# Reading a minibinder's interface with a sentrin-specific protease 8-like protein

Our starting design is an 81-residue minibinder that lays two helices against its target, a sentrin-specific protease 8-like protein from Comatulida, or possibly one domain of it. Every structure and change in binding here is computed, not measured.

Target sequence: MAGYVDQIVLSYHDSLLRQSDLSLLQLGQWLNDNVLGFVFEYFEKEKFFNFANKATFVSPQVTQFIKFAGDDELGVFLSPLELKTKELVFSFINDNQTRSAGGTHWSFMLFHRRLHKFQHYDSLHNMNASVARKISEKLLPYLGVNERTTFVNEKCPQQQNYYDCGLFAVSVAEYLCQVHLLNEKQSLKSIVTQDSVTKKRDEIRSLIITLSENSSKECSSDFIPKSESV

Starting design: MVEEKLESESGDNKFKSKKEAVRDIQRALRRGSLSVDIVREAVRALLENPKPRRIRIEKTIRGENGEEEREIIIIEPSNLE

Structure prediction before any mutation:
């Protein structure tokens, strides 16, 4: 019978995805930090790679560490992100306040330097507002701001089921990249809907499978680097 | 069962900046290789020992039938400054 080995499906830069992670992209499943971390890795390394000097994508695992770290630890830990030089800092927010795996809800937060704001987007009635505010307060000393910075819960399309919050957060993240990095002029409400979120789930699953197949091909033939949108 | 061990070793002459050592710690965290608690210990080692030669972290996962999966993460903080 099948053994207990959660096989690696994809090793993608600093992201590692196993079969159990990929299975969460089936309809009705909650996304975890590994899938969301992969999406940010993909944004950083491929989809929005030209904007590394302007934007940083903080992985959900790093954000979880931020919740529990002391100020002395944060200064050392955050140094590679070079937050003081960034115009935009993107974070996934989880409601889990423990050191172990858990949580029930994902939302999204953007730090926008020129607007002097942390902007929180939550598809479930700002459920994560308190956690997001606490994270913003822990980040603020490392952003090099000289001016008052506010925390705002922004209007956000609301999820219509209990399991798509991660997909809403990803879709908001992508929208904000399109608006702020690519200067696109569409509204959040028109782009992020329950229907588009369902499609996004399939797109992420297909992307992971495609990237995994390309890695297998490197063992037998020429390497063909790809850049694709999600 | 998951076991994590952190060791600070006298090692070779390879050096990294403190910033590069933190990147390796972040990579291990992002890949799900390390718990938050062991990552905090690694960061504290960098704070309290400004020039350790090596921090070695070994993670072992044992299955019910004796299978083992091991991951070894080497963090070599800079000996400069």
């Amino acid at each position: 019978m099948a053994g207990y080995v959660d096989q690696i499906v994809l090793s993608y830069h600093d992201s590692l995805l196993r079969q159990s992670d990929l299975s969460l992209l089936q309809l009705g499943q909650w996304l975890n930090d590994n899938v969301l971390g992969f999406v940010f890795e993909y944004f950083e390394k491929e989809k929005f790679f030209n904007f590394a000097n302007k934007a940083t994508f903080v992985s959900p695992q790093v954000t979880q560490f931020i919740k529990f770290a002391g100020d002395d630890e944060l200064g050392v830990f955050l140094s590679p992100l070079e937050l003081k030089t960034k115009e935009l800092v993107f974070s996934f927010i989880n409601d889990n306040q423990t050191r172990s795996a858990g949580g029930t809800h994902w939302s999204f937060m953007l730090f926008h330097r020129r607007l002097h704001k942390f902007q929180h987007y939550d598809s479930l009635h700002n459920m994560n507002a308190s956690v997001a505010r606490k994270i913003s307060e822990k980040l603020l000393p490392y952003l090099g701001v000289n001016e008052r910075t506010t925390f705002v819960n922004e209007k956000c399309p609301q999820q219509q089921n209990y399991y798509d919050c991660g997909l809403f957060a990803v879709s908001v993240a992508e929208y904000l990249c399109q608006v702020h990095l690519l200067n696109e002029k569409q509204s959040l409400k028109s782009i992020v809907t329950q229907d588009s979120v369902t499609k996004k789930r399939d797109e992420i699953r297909s992307l992971i499978i495609t990237l995994s197949e390309n890695s297998s091909k490197e063992c037998s033939s020429d390497f063909i680097p790809k850049s694709e949108s999600v | 069962m998951v076991e994590e061990k952190l060791e600070s070793e006298s090692g070779d002459n390879k050096f990294k900046s403190k910033k590069e050592a933190v990147r390796d710690i972040q990579r291990a965290l992002r890949r799900g290789s390390l718990s938050v608690d062991i990552v905090r210990e690694a960061v504290r080692a960098l704070l309290e020992n400004p020039k350790p030669r090596r921090i070695r972290i070994e993670k072992t996962i044992r299955g019910e039938n004796g299978e083992e999966e091991r991951e070894i993460i080497i963090i070599e903080p800079s000996n400069l400054e």

The binder's first helix rests Val22, Gln26 and Leu29 on the target's Phe77, while its Arg27, Arg30 and Arg31 gather around the target's Asp14. The second helix covers the target's Phe65 and Val76 and sends Arg40 and Arg44 toward the target's Glu73.

Every edit changes the binder. Each mutant is built on, and compared with, the best design so far, which we call the reference.

## Leu29Ile + Arg31Met + Arg40Asn + Glu69Phe

True or false: this mutant is expected to outperform the reference in binding the target.

Prediction: False, it falls far short. No reliable pose emerges, so we cannot read its contacts. In the reference, Leu29 lies against target Gln61, Val62 and Phe77, Arg31 hydrogen-bonds to target Ser11 and His13, and Arg40 pairs with target Glu73; Glu69 has no lasting partner. Removing both arginines may be costly, but we cannot single out one edit.

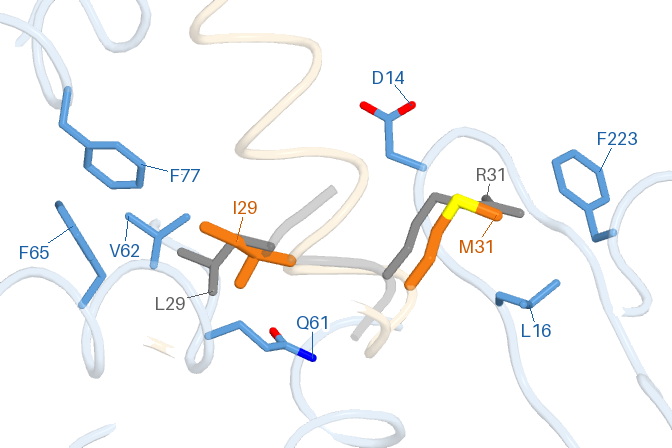
Arg31Met and Leu29Ile near target Asp14, Leu16, Gln61 and Phe77, with old side chains gray, new ones orange and target residues blue. Here and below, any dashes link polar atoms that lie close in one sampled model; some don't hold up in repeat predictions, and the text doesn't count them.

## Arg31His

Does this mutant gain or lose predicted affinity compared with the reference?

Prediction: It loses affinity. Arg31, on the first helix, hydrogen-bonds to the target's Ser11 and His13 backbone and leans on its Asp14 and Leu16. Histidine keeps only the Leu16 contact. Shorter and usually uncharged, it probably cannot replace arginine's reach and hydrogen-bond donors, and added packing elsewhere does not compensate.

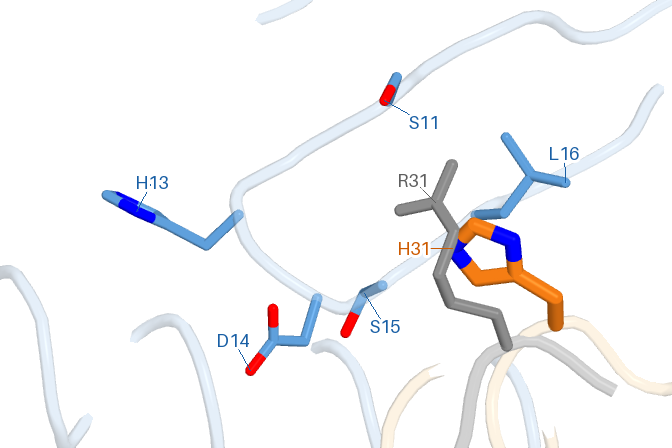
Arg31His beside target Ser11, His13, Asp14, Ser15 and Leu16.

## Leu29Phe + Leu47Ile

Can you tell me whether these edits weaken or strengthen the binder's modelled grip?

Prediction: They strengthen it. Phe29 gives up target Val62 but reaches Phe65 while keeping Gln61 and Phe77, and Ile47 touches target Val76 just as leucine does. The binder's Arg30 also gains a salt bridge to target Glu41. A ring meeting the target's two phenylalanines is a plausible explanation, though neither edit is tested alone. Both carry forward into the new reference.

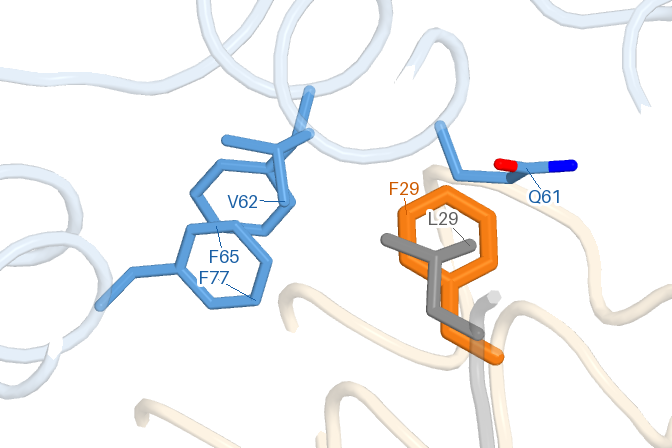
Leu29Phe among target Gln61, Val62, Phe65 and Phe77.

## Asp37Gln

I'm curious: does this edit leave the target bound more firmly in the prediction?

Prediction: No, about as firmly, so the reference stays. Asp37, on the second helix, forms a salt bridge with target Arg99, whereas neutral glutamine finds no stable partner. That bridge apparently contributes little, perhaps because water competes well for both charges.

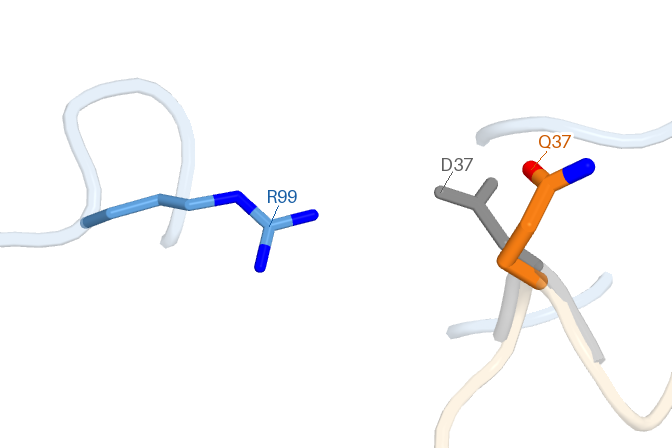
Asp37Gln near target Arg99.

## Phe29Met + Arg31Leu

Is this mutant expected to be a stronger binder?

Prediction: No, a weaker one. Met29 keeps target Gln61 and Phe77 but misses Phe65. Leu31 touches only target Asp14, and its hydrocarbon side chain cannot make arginine's hydrogen bonds to target Ser11, His13 and Ser15. The binder's Arg27 and Arg40 also lose their bonds to the target backbone. Either edit could be responsible.

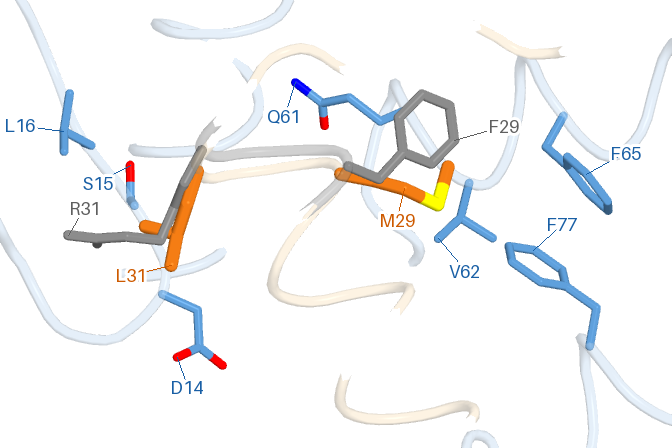
Arg31Leu and Phe29Met with target Asp14, Leu16, Gln61, Phe65 and Phe77.

## Phe29Met + Val36Ala

What do these edits do to the computed strength of the complex?

Prediction: They weaken it. Met29 again misses target Phe65. On the second helix, Val36 covers target Gln64, Phe65 and Phe68, but the smaller alanine leaves them and touches only Arg99. Both edits withdraw from the same aromatic patch, which suggests that covering it matters.

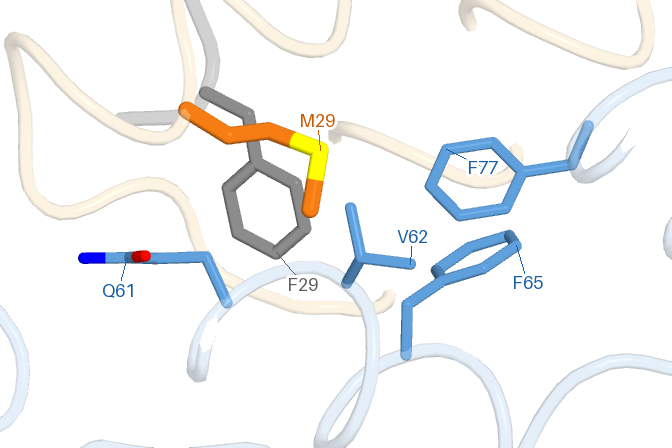
Phe29Met beside target Gln61, Val62, Phe65 and Phe77.

## Lys18Arg + Arg27Thr + Arg40Leu + Ile47Tyr

True or false: this mutant should outperform the reference in the prediction.

Prediction: False, it underperforms. Thr27 still touches target Asp14 but loses the salt bridge to it and the hydrogen bond to the His13 backbone. Leu40 retains some packing but forfeits the bonds to target Glu73 and the Phe68 backbone. Arg18 leaves target Val76, while Tyr47 adds a hydrogen bond to target Asp72. The lost arginine interactions may outweigh that addition.

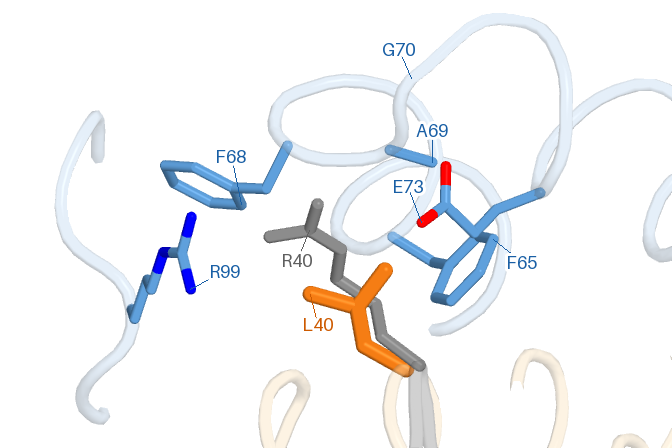
Arg40Leu among target Phe65, Phe68, Ala69, Glu73 and Arg99.

## Arg23Ile + Asp37Gly + Val39Phe + Arg40Gln

Is affinity expected to rise or fall with these edits?

Prediction: It falls steeply. Ile23 keeps target Pro80, Phe39 keeps target Phe65 and Phe77, and Gly37 drops the Arg99 bridge. Gln40 hydrogen-bonds to target Glu73 and Arg99 but loses the salt bridge and the Phe68 backbone bond. The binder's Phe29 also slips off target Phe77. A bulky ring at 39 may crowd its neighbours, and glycine may loosen the helix, but these causes cannot be separated.

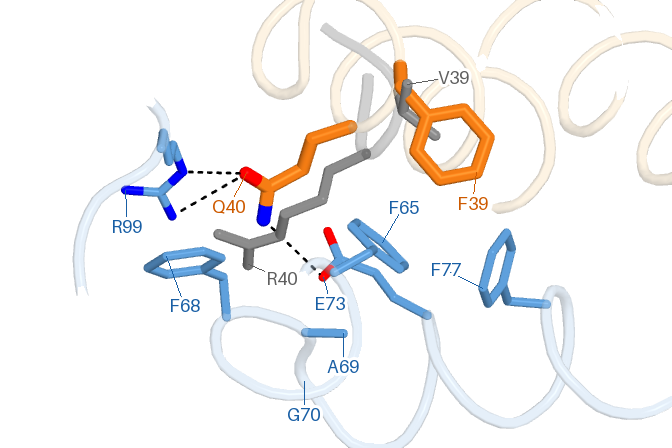
Arg40Gln and Val39Phe with target Phe65, Phe68, Glu73, Phe77 and Arg99.

## Gln26Met + Phe29Leu + Asp37Gly + Arg44Met

Would you say this combination loosens or tightens the modelled grip?

Prediction: Neither, it is essentially unchanged, and we keep the reference. The binder shifts its pose. Met26 trades a hydrogen bond to the target's Phe77 backbone for contact with Leu81, and Leu29 now reaches target Val62 as well as Gln61, Phe65 and Phe77. Gly37 and Met44 give up salt bridges to target Arg99 and Glu73. Extra packing may offset the polar losses; evidently position 29 can manage without a ring in this setting.

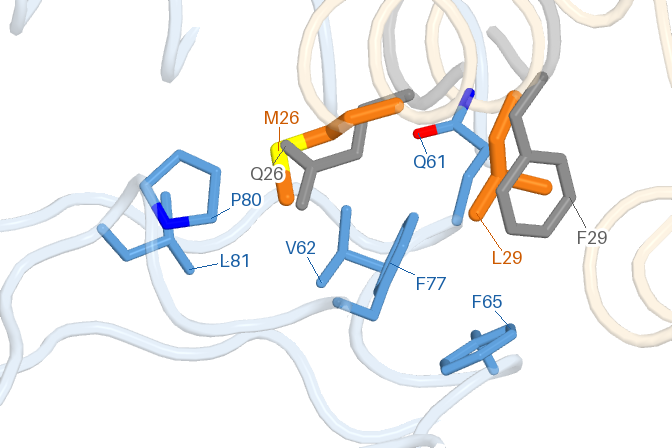
Phe29Leu and Gln26Met near target Gln61, Val62, Phe65, Phe77 and Leu81.

## Phe29Trp + Arg31Val

I wonder, is the target predicted to be held more firmly after these edits?

Prediction: No, less firmly. Trp29 meets the same target residues as phenylalanine, but Val31 touches only target Leu16 and makes none of arginine's hydrogen bonds. The binder's Arg27 loses its bond to target His13 too. Given the histidine result, position 31 is the likelier cause, although tryptophan's bulk could contribute.

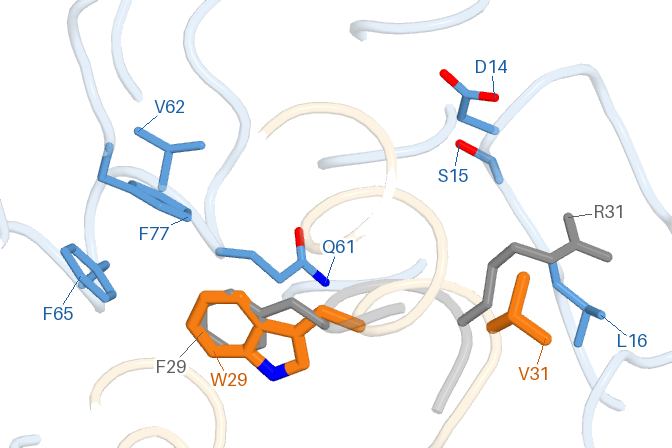
Arg31Val and Phe29Trp with target Asp14, Leu16, Gln61, Phe65 and Phe77.

## Lys18Pro

Does this edit make a stronger binder in the prediction?

Prediction: Yes, a stronger one. Lys18 touches target Val76, while proline makes no lasting contact, so the contacts do not explain the gain. Position 18 lies near the start of the first helix, where proline's rigid ring is often welcome and might steady the backbone. This mutant becomes the reference.

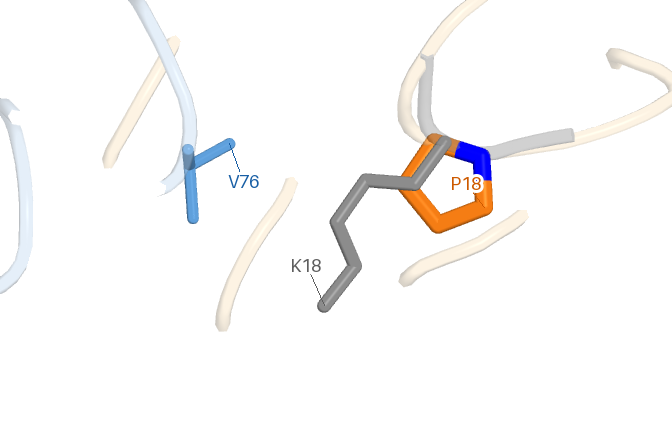
Lys18Pro near target Val76.

## Ser8Val

How does this edit affect the computed strength of the complex?

Prediction: Nothing notable happens. Position 8 sits on the binder's first strand, and neither serine nor valine engages the target consistently. Valine generally suits strands, but that brings no evident benefit here, and the reference keeps its serine.

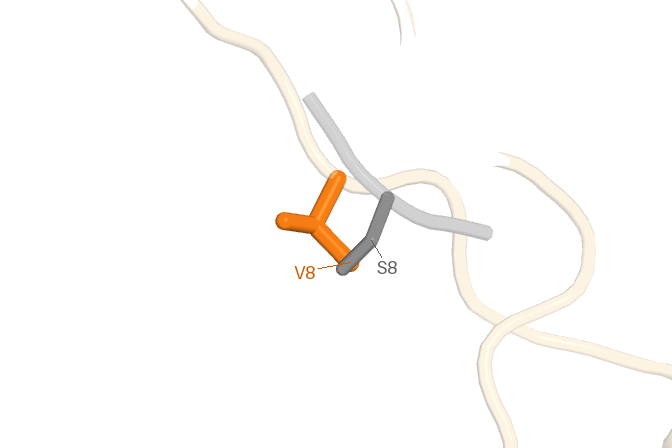
Ser8Val, with no target residue close enough to be drawn.

## Val22Leu + Gln26Met + Arg31Ile + Glu71Gln

True or false: this mutant is predicted to bind better than the reference.

Prediction: False, it binds far worse. Leu22 keeps target Val76 and Pro80 but loses Phe77, and Met26 loses the hydrogen bond to that residue's backbone. Ile31 exchanges its polar network for packing on target Leu16 and Phe223. Gln71 drops a marginal contact with target Ser227. Since Gln26Met also appears in an earlier tie, suspicion falls more on positions 31 and 22.

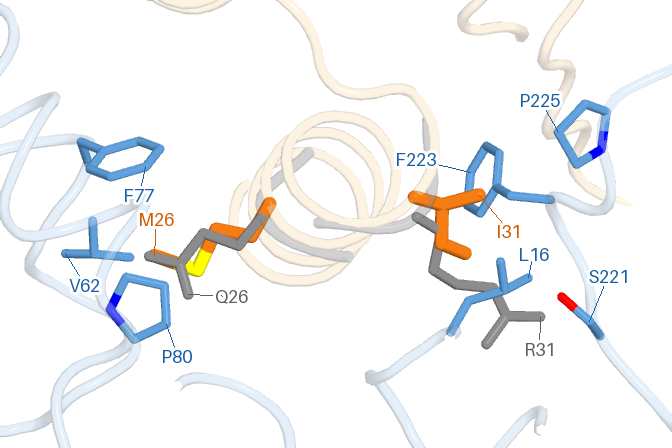
Arg31Ile and Gln26Met with target Leu16, Val62, Phe77, Pro80 and Phe223.

## Lys19Leu + Glu71Pro

Does this pair of edits gain or lose computed affinity?

Prediction: It loses affinity. Leu19, early in the first helix, still rests on target Ser79 and Pro80 but cannot form lysine's salt bridge with Glu82. Pro71 gives up only a faint contact with target Ser227, yet it puts proline into the third strand, where it may disrupt backbone hydrogen bonding. Either could explain the loss.

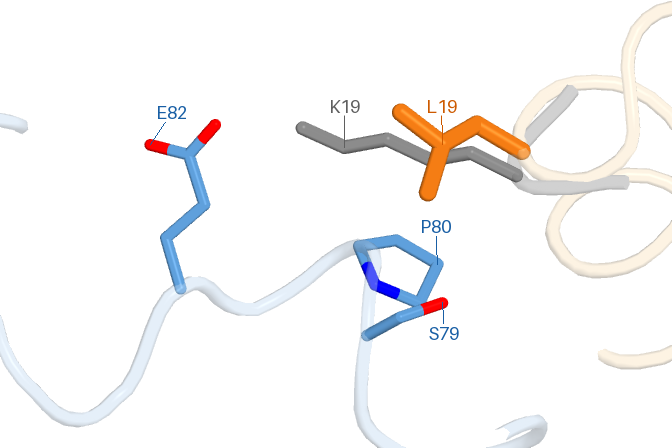
Lys19Leu beside target Ser79, Pro80 and Glu82.

## Ser8Val + Phe29Tyr + Pro52Ile + Arg53Lys

Can you say whether these edits weaken or strengthen the expected grip?

Prediction: They strengthen it. Tyr29 retains phenylalanine's contacts with target Gln61 and Phe77 and adds a hydrogen bond to the Gln61 backbone. The binder's Glu71 also gains a salt bridge to target Arg18. Positions 8, 52 and 53 have no stable target contact before or after, and Ser8Val is neutral alone. Tyrosine's hydroxyl is thus an attractive explanation, though indirect effects from 52 and 53 remain possible. All these edits enter the new reference.

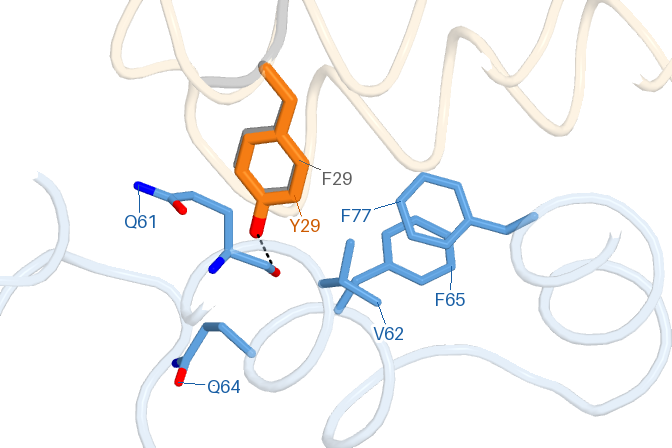
Phe29Tyr among target Gln61, Val62, Gln64, Phe65 and Phe77.

## Gln26Asn + Arg30His + Val43Lys + Leu46Ile

I'd like to know: do these edits leave the target more firmly bound in the prediction?

Prediction: No, far less firmly, with no trustworthy pose, so the reference stands. There, Gln26 bonds to the target's Phe77 backbone, and Arg30 bonds to target Ser15, Gly37 and Glu41. Val43 nestles against target Phe65, Val76 and Phe77, while Leu46 makes no regular contact. Shortening two polar side chains and putting a charge into a hydrophobic patch could each do harm.

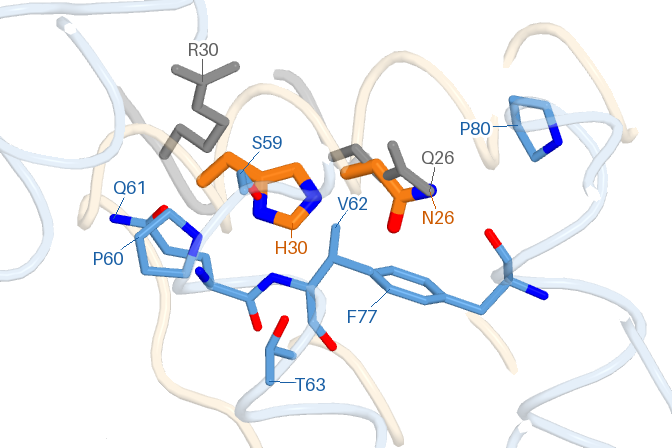
Arg30His and Gln26Asn, laid onto the reference's pose, near target Ser59, Gln61, Val62 and Phe77.

## What this target wants from a binder

The best design overall carries Ser8Val + Lys18Pro + Leu29Tyr + Leu47Ile + Pro52Ile + Arg53Lys. It is predicted to bind far better than the start, with a confidently modelled interface.

Final design: MVEEKLEVESGDNKFKSPKEAVRDIQRAYRRGSLSVDIVREAVRALIENPKIKRIRIEKTIRGENGEEEREIIIIEPSNLE

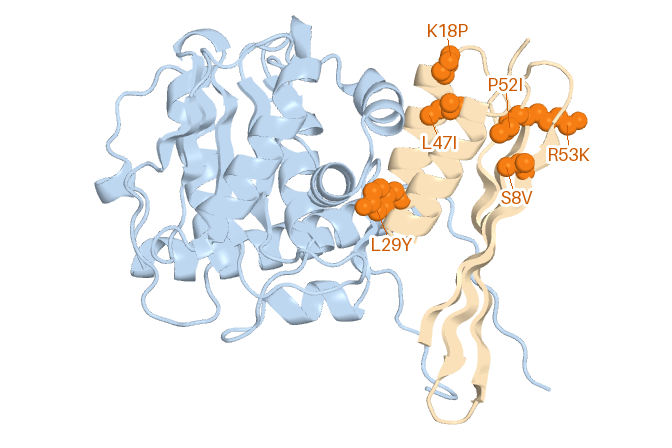
The whole final complex, with the target pale blue, the binder pale orange and side chains that differ from the start as orange spheres.

The predictions favor hydrophobic cover over the target's Phe65, Phe68, Val76 and Phe77, supplied by compact valines at binder positions 22, 36, 39 and 43, with isoleucine at 47. At 29 they favor a ring, ideally a tyrosine that also bonds to the target's Gln61 backbone, although leucine can serve in a shifted pose.

Around that patch they favor long, positively charged side chains. Arg31 has the clearest support, since every mutant replacing it fares worse, including one with no other edit. Evidence from combined edits also favors keeping the binder's Arg27 for target Asp14, Arg30 for target Glu41, Arg40 for target Glu73 and Lys19 for target Glu82. The binder's Asp37 appears dispensable, and proline at 18 helps without a lasting contact.

The predictions argue against trading those positive side chains for shorter or greasy ones and, more tentatively, against shrinking position 36, enlarging 22 or 39, burying a charge at 43, or placing proline in the third strand.